Biochemist: How does an antibody grip a surface where charged side chains, which favor water, lie beside greasy ones, which avoid it? That is the problem posed by our target, a helix-turn-helix domain-containing protein from Ruminococcus.

The target sequence is: MDMSFAYNLKLARKRCGFTQTDMSNKLHIDRTTYTKWETAKSEPSIDNIKRLVKILDISYDYLFSTFDRKEGEKYI

The starting antibody Fv is: VH: QVQLQQWGAGLLKPSETLSLTCAVYGGSFDDYDWSWIRQPPGKGLEWIGEIGEDGGTLYNPSLKSRVTMSVDTSKNQFSLKVSSVTAADTAVYFCARLLGVDHPEHVWGKGTTVTVSS VL: QSVLTQPPSASGTPGQRVSISCSGSSSNIGIFGVWWYQQLPGTAPKLLIFRNNKRPSGVPDRFSGSKSGTSASLAISGLRSEDEADYYCAAFDYSLRAWVFGTGTKVTVL

In silico complex, binder last:
């Protein structure tokens, strides 16, 4: 399973110093809804993706980048 | 204010395992990643790794085969082990919270001098 | 072979402005930006700047940072003798999945 989007989202959030609760408040959604995006259990809408890019000050190219995860590594 | 206190053995023989512990006081332990950084005498800073409250880790690729970090959330503590030490592992070791971009401060421990004897 | 490169030294007289460069790449500074640390002799590093240009509480506004593409700069205006220290940039490298520190710059106040 390719979890690149979920990984890239979690990494960007952490590097901004935001908690998952901070993100849910900034997006005006339930924390559980946000958490599912970071665990690849659901995907954000296009509108929410535009908001994520603005909130996290990242590019669409970064957010949709793919990578190989080595066995045993955890999300950041 | 958040404070980090660190402890562990400071004098080791070659091939022994370095073991250090850091405790977090005066602030949240959850939701943050916690790092170990080292500095050999007269040299620059080298990041060793980070660990989150869920036990998730990232390690410096150059050290990964010898490094293990762990967390004890009931005590707000995180720990570092470096196996098979040599003189090259002689350094001051710091624990730190490197991230906190919306917070007024980032925190580092005072450092622990570790010497690997010849 | 350092991922983040800094000049080994910089100097100025009291009251002058000193700038320190940090050269990185699209896999580190280019994605998440740069952090700057001051290290006085015998002490732990102290955060001066986070995410390119933001100052933590208690850091004087004579310290400022900027980023352009994959490079960054720390500036110290109104240089004082207590600014004599080692300065390190830092960034998270997405390709390495690791924090990297710059090579360090010793600032001397003449």
């Amino acid at each position: 399973m390719d979890m690149s989007f979920a990984y890239n989202l979690k990494l960007a959030r952490k590097r901004c110093g935001f908690t998952q609760t901070d993100m849910s408040n900034k997006l005006h959604i339930d924390r559980t809804t946000y958490t599912k995006w970071e665990t690849a259990k659901s995907e954000p809408s296009i509108d929410n993706i535009k908001r994520l890019v603005k909130i996290l000050d990242i590019s669409y190219d970064y957010l949709f980048s793919t990578f190989d995860r080595k066995e045993g590594e955890k999300y950041i | 204010q958040v404070q980090l206190q660190q402890w562990g053995a400071g004098l080791l023989k070659p091939s022994e395992t370095l073991s250090l512990t850091c405790a977090v006081y005066g602030g949240s332990f959850d939701d943050y990643d916690w790092s170990w950084i080292r500095q050999p005498p007269g040299k620059g800073l080298e990041w060793i790794g980070e660990i989150g409250e869920d036990g998730g880790t990232l390690y410096n690729p150059s050290l990964k085969s010898r490094v293990t970090m762990s967390v004890d959330t009931s005590k707000n503590q995180f720990s570092l082990k470096v196996s098979s030490v040599t003189a090259a592992d002689t350094a001051v070791y710091f624990c730190a919270r490197l991230l906190g971009v919306d917070h007024p401060e980032h925190v580092w421990g005072k450092g622990t001098t570790v010497t690997v004897s010849s | 072979q350092s991922v983040l490169t800094q000049p080994p030294s910089a100097s100025g007289t009291p009251g002058q402005r000193v700038s320190i460069s940090c050269s990185g790449s699209s896999s580190n500074i280019g994605i998440f930006g740069v952090w700057w640390y001051q290290q006085l002799p015998g002490t732990a590093p102290k955060l001066l700047i986070f995410r390119n240009n933001k100052r933590p509480s208690g850091v004087p506004d004579r310290f400022s940072g900027s980023k352009s593409g994959t490079s960054a700069s720390l500036a110290i205006s109104g240089l004082r003798s207590e600014d004599e220290a080692d300065y390190y940039c830092a960034a998270f490298d997405y390709s390495l999945r690791a924090w990297v520190f710059g090579t360090g710059t010793k600032v001397t106040v003449l």

Structural biologist: All the structures and outcomes here are computed predictions, untested by experiment. Binder residues carry a VH or VL label and are numbered sequentially along each chain; residues without a label belong to the target.

Biochemist: The first trial is VL F92->V in CDR-L3, where the phenylalanine rests against L11 and R15. Does this substitution tend to improve or spoil binding?

Structural biologist: It is predicted to spoil it badly, so we keep the starting design. No reliable pose emerges, which leaves the new contacts unknown, but valine is probably too short to replace the ring.

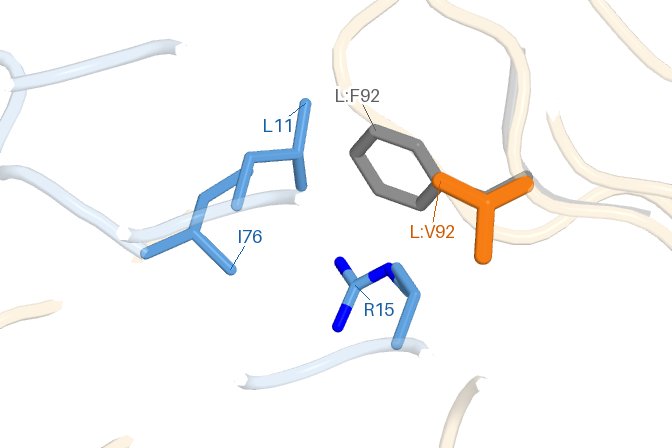
VL F92->V is overlaid on the earlier pose, with the old side chain gray, the new one orange, and target L11, R15 and I76 blue. Here and below, any dashes link polar atoms that lie close in one sampled model; some don't hold up in repeat predictions, and the text doesn't count them.

Biochemist: In the same loop, VL W99 lies against R15. How would VL W99->D change engagement with the target?

Structural biologist: It strengthens predicted engagement, giving the best design so far. The pose shifts, and the aspartate forms a salt bridge with R15. A negative partner apparently suits this arginine better here than a bulky ring does.

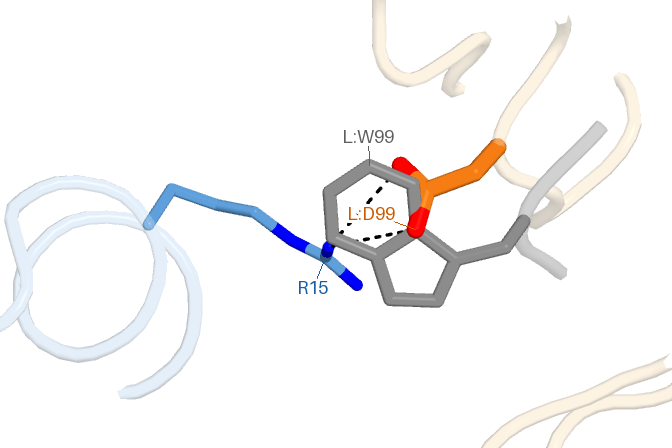
VL W99->D is shown with target R15.

Biochemist: VH V101 in CDR-H3 only grazes G17 and D22. Does VH V101->T make the association less stable?

Structural biologist: Yes, the modelled association is less stable, and valine stays. The binder shifts, and threonine finds no lasting contact. Its hydroxyl may be costly to draw out of water, but such faint contacts explain little.

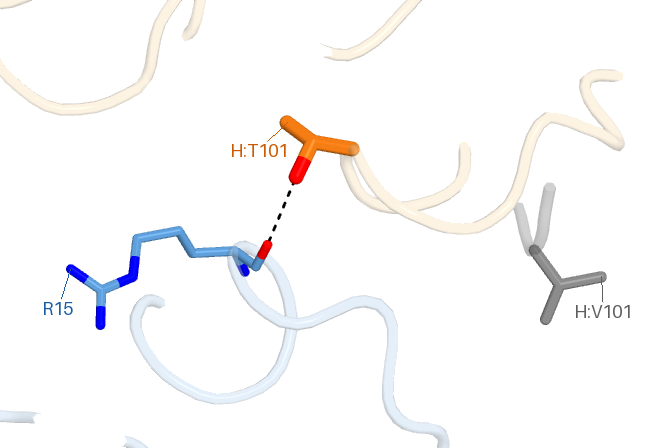
VH V101->T appears near target R15, with the old binder overlaid on the new pose.

Biochemist: Also in CDR-H3, VH L99 touches R15. Is VH L99->Y a gain-of-affinity substitution?

Structural biologist: Yes, predicted affinity improves, and we carry it forward. Tyrosine both lies against R15 and hydrogen-bonds to it, while VH D33 gains a salt bridge to the same arginine. A ring with a polar tip plausibly suits arginine's flat, hydrogen-donating end.

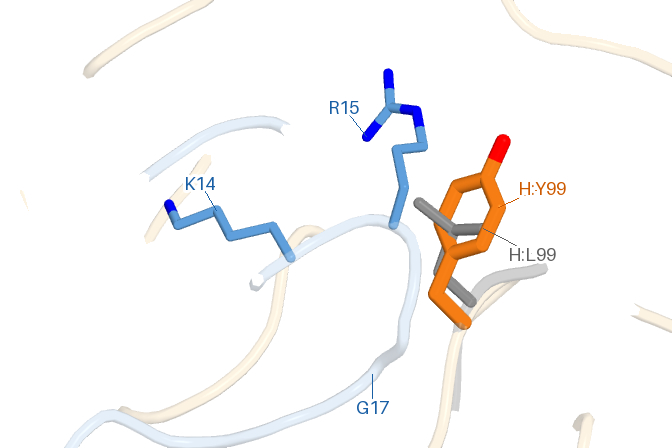
VH L99->Y is shown with target K14, R15 and G17.

Biochemist: Back at VL F92, which covers L11 and R15, does VL F92->T tend to help or harm binding?

Structural biologist: It greatly harms predicted binding, so phenylalanine remains. The binder adopts a different pose, with threonine just brushing L11. Since greasy valine and polar threonine both fare poorly, the ring's size and shape probably matter.

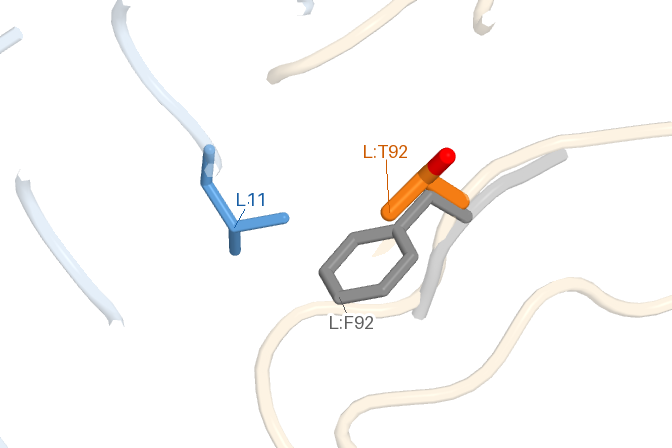
VL F92->T appears near target L11, with the old binder overlaid on the new pose.

Biochemist: VH Y32 in CDR-H1 has no consistent contact with the target. What would VH Y32->I do to engagement?

Structural biologist: Computed engagement strengthens, making this the best design so far. Isoleucine settles against G17 and F18 in a target loop. Neighboring VH D31 gains a backbone hydrogen bond with R13, touches Q20 and hydrogen-bonds to its backbone, although VH D33 loses its bridge to R15. Replacing the ring may let the loops fit more closely.

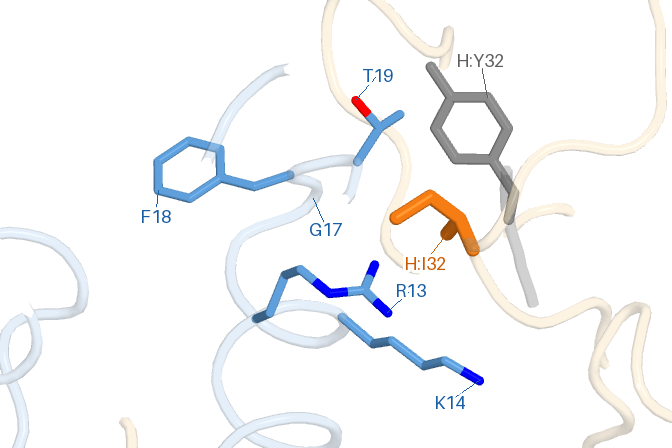
VH Y32->I is shown with target R13, K14, G17, F18 and T19.

Biochemist: VH Y99 now offers R15 both packing and a hydrogen bond. Does VH Y99->F destabilize the association?

Structural biologist: Yes, it is predicted to be less stable, so we keep tyrosine. Phenylalanine preserves the packing but lacks the hydrogen bond. VH D31 also loses its backbone bond with R13 and its bridge to R31, and VH I32 leaves G17. Only the hydroxyl differs, suggesting that it helps hold R15 and seat the nearby loop.

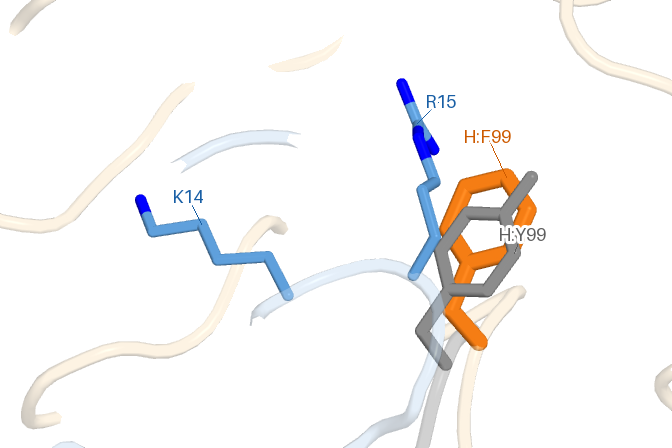
VH Y99->F is shown with target K14 and R15.

Biochemist: VH G56 in CDR-H2 makes no lasting target contact. Does VH G56->D raise affinity?

Structural biologist: No, expected affinity is about the same, and glycine stays. The aspartate does form a salt bridge with K10, but the attraction may only repay the cost of shedding water.

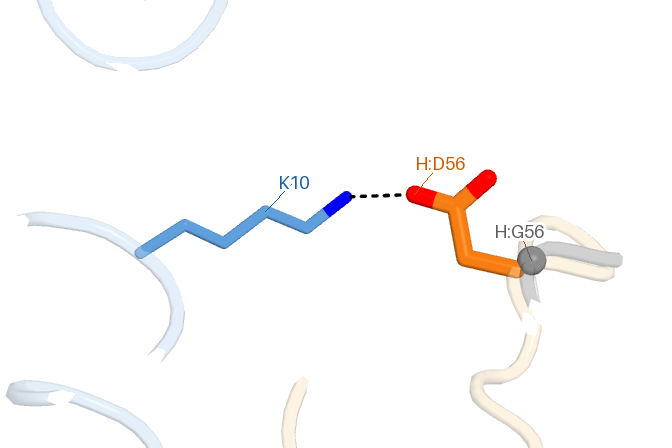
VH G56->D is shown with target K10.

Biochemist: VL D99 pairs with the charge of R15. Does VL D99->G tend to improve or spoil binding?

Structural biologist: It severely spoils modelled binding, so aspartate remains. Glycine has no hold on the target, and VH D31 loses contacts with R13, Q20 and R31. VH D33 picks up a bridge to R15, apparently without compensating. This suggests that the earlier gain comes from the carboxylate, beyond simply removing tryptophan.

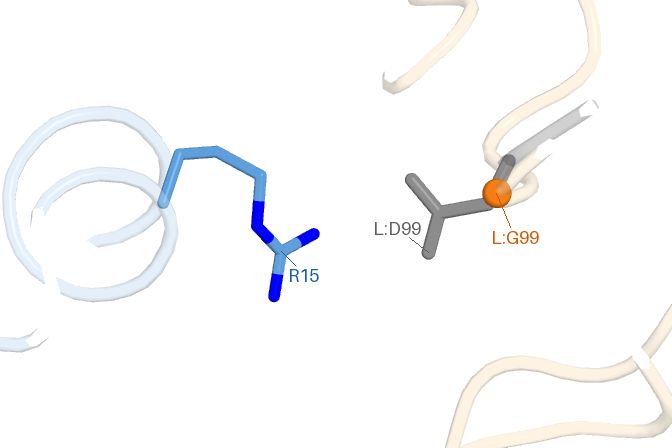
VL D99->G is shown with target R15.

Biochemist: VL G33 in CDR-L1 has no regular partner on the target. How would VL G33->K change engagement?

Structural biologist: It leaves predicted engagement essentially unchanged and is not carried forward. Lysine reaches C16 and D57, while VL W35 gains contacts with C16, G17 and the R15 backbone. However, VL F32 loses A12 and I58, and VL R51 loses its bond to the L56 backbone. The gains and losses may cancel.

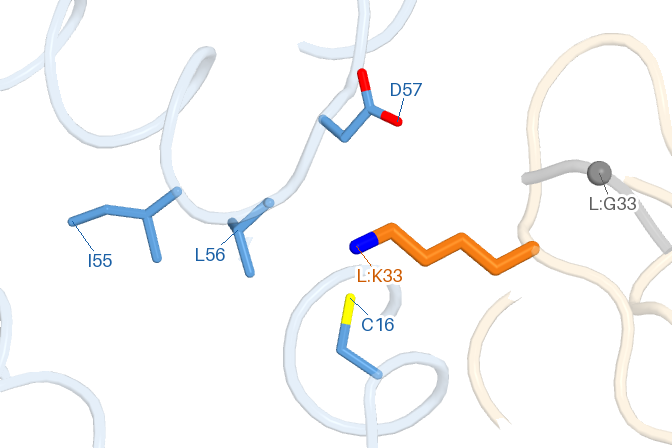
VL G33->K is shown with target C16, I55, L56 and D57.

Biochemist: VH I32 sits against G17 and F18. Does VH I32->R make the complex less stable?

Structural biologist: No, computed stability is about the same, and isoleucine stays. Arginine hydrogen-bonds to the G17 backbone, perhaps offsetting the contacts that VH D31 loses with R13, Q20 and R31. This position seems not to require a greasy side chain.

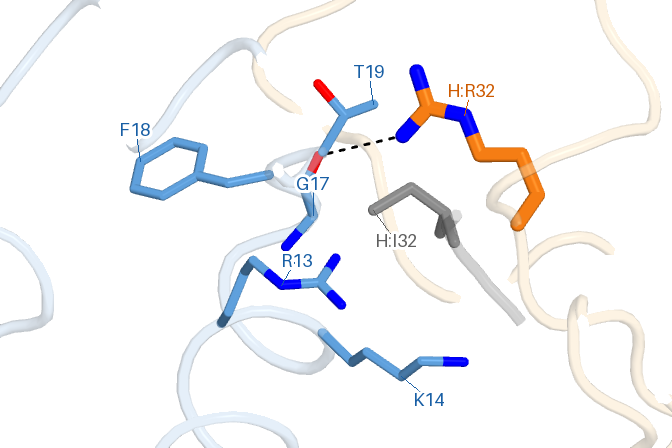
VH I32->R is shown with target R13, K14, G17, F18 and T19.

Biochemist: Next door, VH D33 lies against K14 and forms a salt bridge with it. Is VH D33->E a gain-of-affinity substitution?

Structural biologist: No, it reduces predicted affinity, so we keep aspartate. Glutamate makes the same contacts, so they don't explain the loss. Its extra methylene may mean more flexibility to give up on binding.

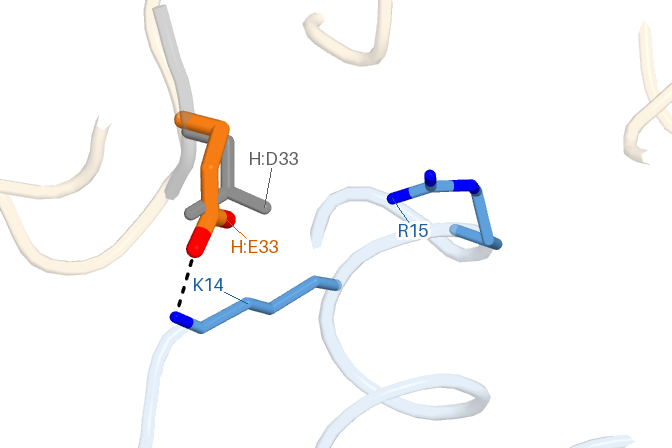
VH D33->E is shown with target K14 and R15.

Biochemist: In the best design so far, VL R97 in CDR-L3 leans on F67. Is VL R97->G likely to help or harm binding?

Structural biologist: It seems to do neither in the predictions, and arginine stays. Glycine makes no persistent target contact, which suggests that touching F67 contributes little.

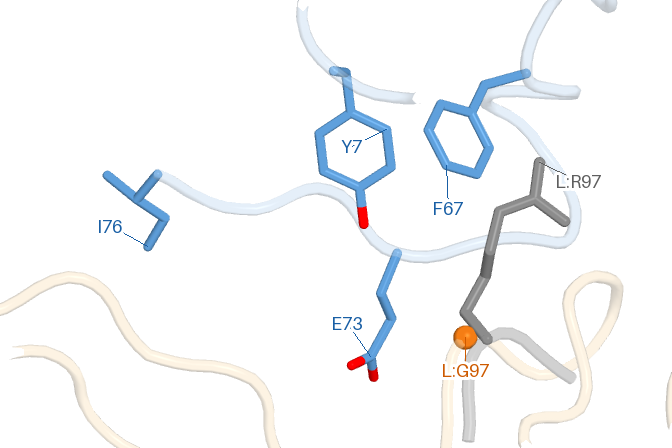
VL R97->G is shown with target Y7, F67, E73 and I76.

Biochemist: VL R51 in CDR-L2 hydrogen-bonds to the backbone of L56 and D57. How would VL R51->W affect engagement?

Structural biologist: It weakens modelled engagement, so arginine remains. Tryptophan touches R15, C16 and D57 and hydrogen-bonds to D57, and VL W35 gains contacts too. Yet VH D31 loses its backbone bond with R13, VH D54 its bridge to K10, and VL F32 its contact with A12. The rigid ring may unsettle the wider interface, whereas flexible arginine readily reaches backbone carbonyls.

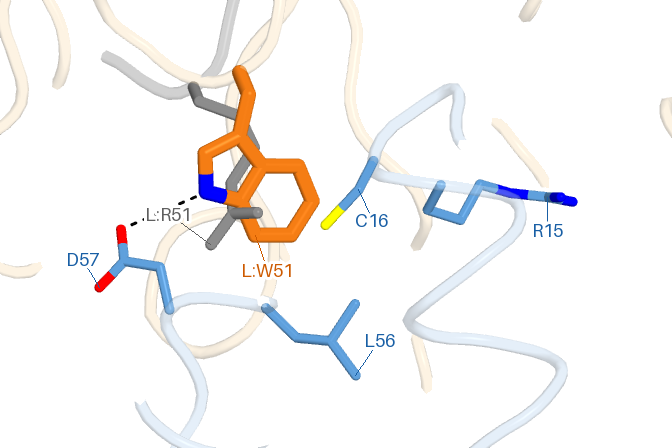
VL R51->W is shown with target R15, C16, L56 and D57.

Biochemist: VL F32 in CDR-L1 nestles among L11, A12, R15, I58 and Y62. Does VL F32->V make the association less stable?

Structural biologist: Yes, it is predicted to be far less stable, and we keep phenylalanine. Valine has no steady grip, and the pose shifts. VH D31 trades contacts with R13, T19 and Q20 for a bridge to K14, while VH E53 and VH G55 form backbone hydrogen bonds with K74 and G72, respectively. These apparently cannot replace a ring filling that largely hydrophobic patch.

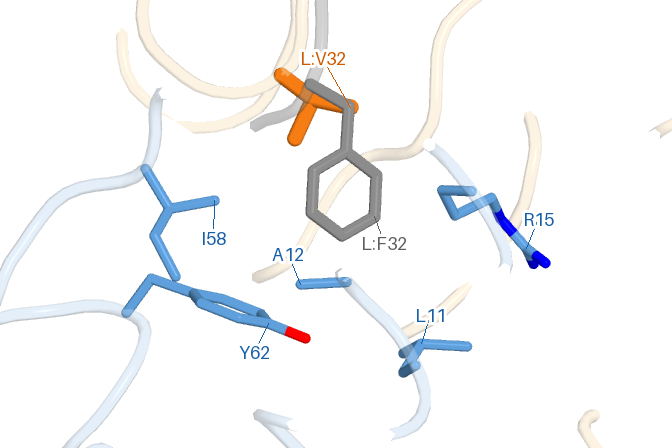
VL F32->V is shown with target L11, A12, R15, I58 and Y62.

Biochemist: Returning to VH I32, which rests on G17 and F18, does VH I32->L increase affinity?

Structural biologist: No, predicted affinity is about the same, so isoleucine stays. Leucine touches K14 and G17. Isoleucine, arginine and leucine all reach G17 while tyrosine does not, so meeting that loop may matter more than the exact chemistry.

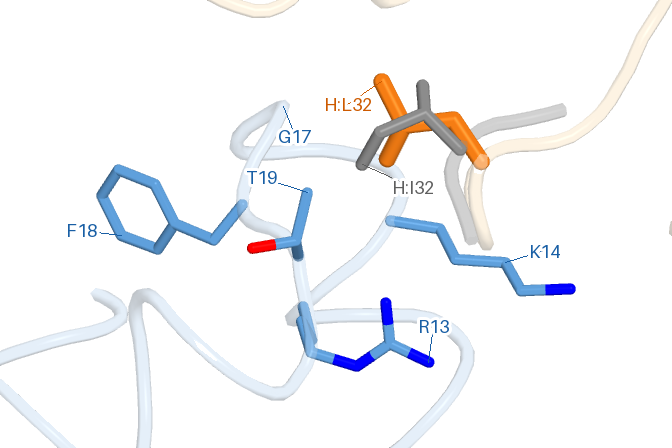
VH I32->L is shown with target R13, K14, G17, F18 and T19.

Biochemist: Which design is best overall?

Structural biologist: The one combining VL W99->D, VH L99->Y and VH Y32->I. It is predicted to bind far better than the starting design, and its interface is modelled with confidence.

Its sequence is: VH: QVQLQQWGAGLLKPSETLSLTCAVYGGSFDDIDWSWIRQPPGKGLEWIGEIGEDGGTLYNPSLKSRVTMSVDTSKNQFSLKVSSVTAADTAVYFCARLYGVDHPEHVWGKGTTVTVSS VL: QSVLTQPPSASGTPGQRVSISCSGSSSNIGIFGVWWYQQLPGTAPKLLIFRNNKRPSGVPDRFSGSKSGTSASLAISGLRSEDEADYYCAAFDYSLRADVFGTGTKVTVL

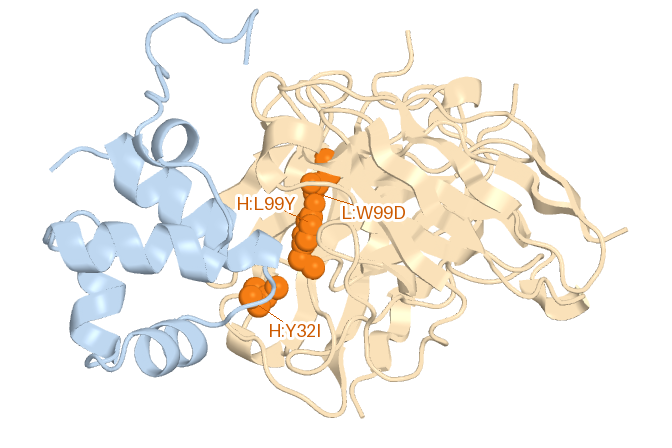
The whole final complex shows the target in pale blue, the binder in pale orange, and the side chains that differ from the start as orange spheres.

Biochemist: So what does this target want from a binder?

Structural biologist: The predictions favor surrounding R15 with both acids and rings. VL D99 supplies a salt bridge, alongside the untested VH E50, and VH Y99 adds packing and a hydrogen bond. The aromatic VL F32 and VL F92 cover R15 and the hydrophobic surface around L11.

Around that center, they favor a short acid at VH D33 for K14, arginine at VL R51 for the backbone of L56 and D57, and a side chain at VH position 32 that reaches G17.

They argue against shrinking either of those VL phenylalanines or removing the VL D99 side chain and, less strongly, against dropping the VH Y99 hydroxyl, lengthening VH D33, or introducing VL R51->W or VH V101->T. Extra contacts alone, such as another salt bridge to K10, need not improve predicted binding.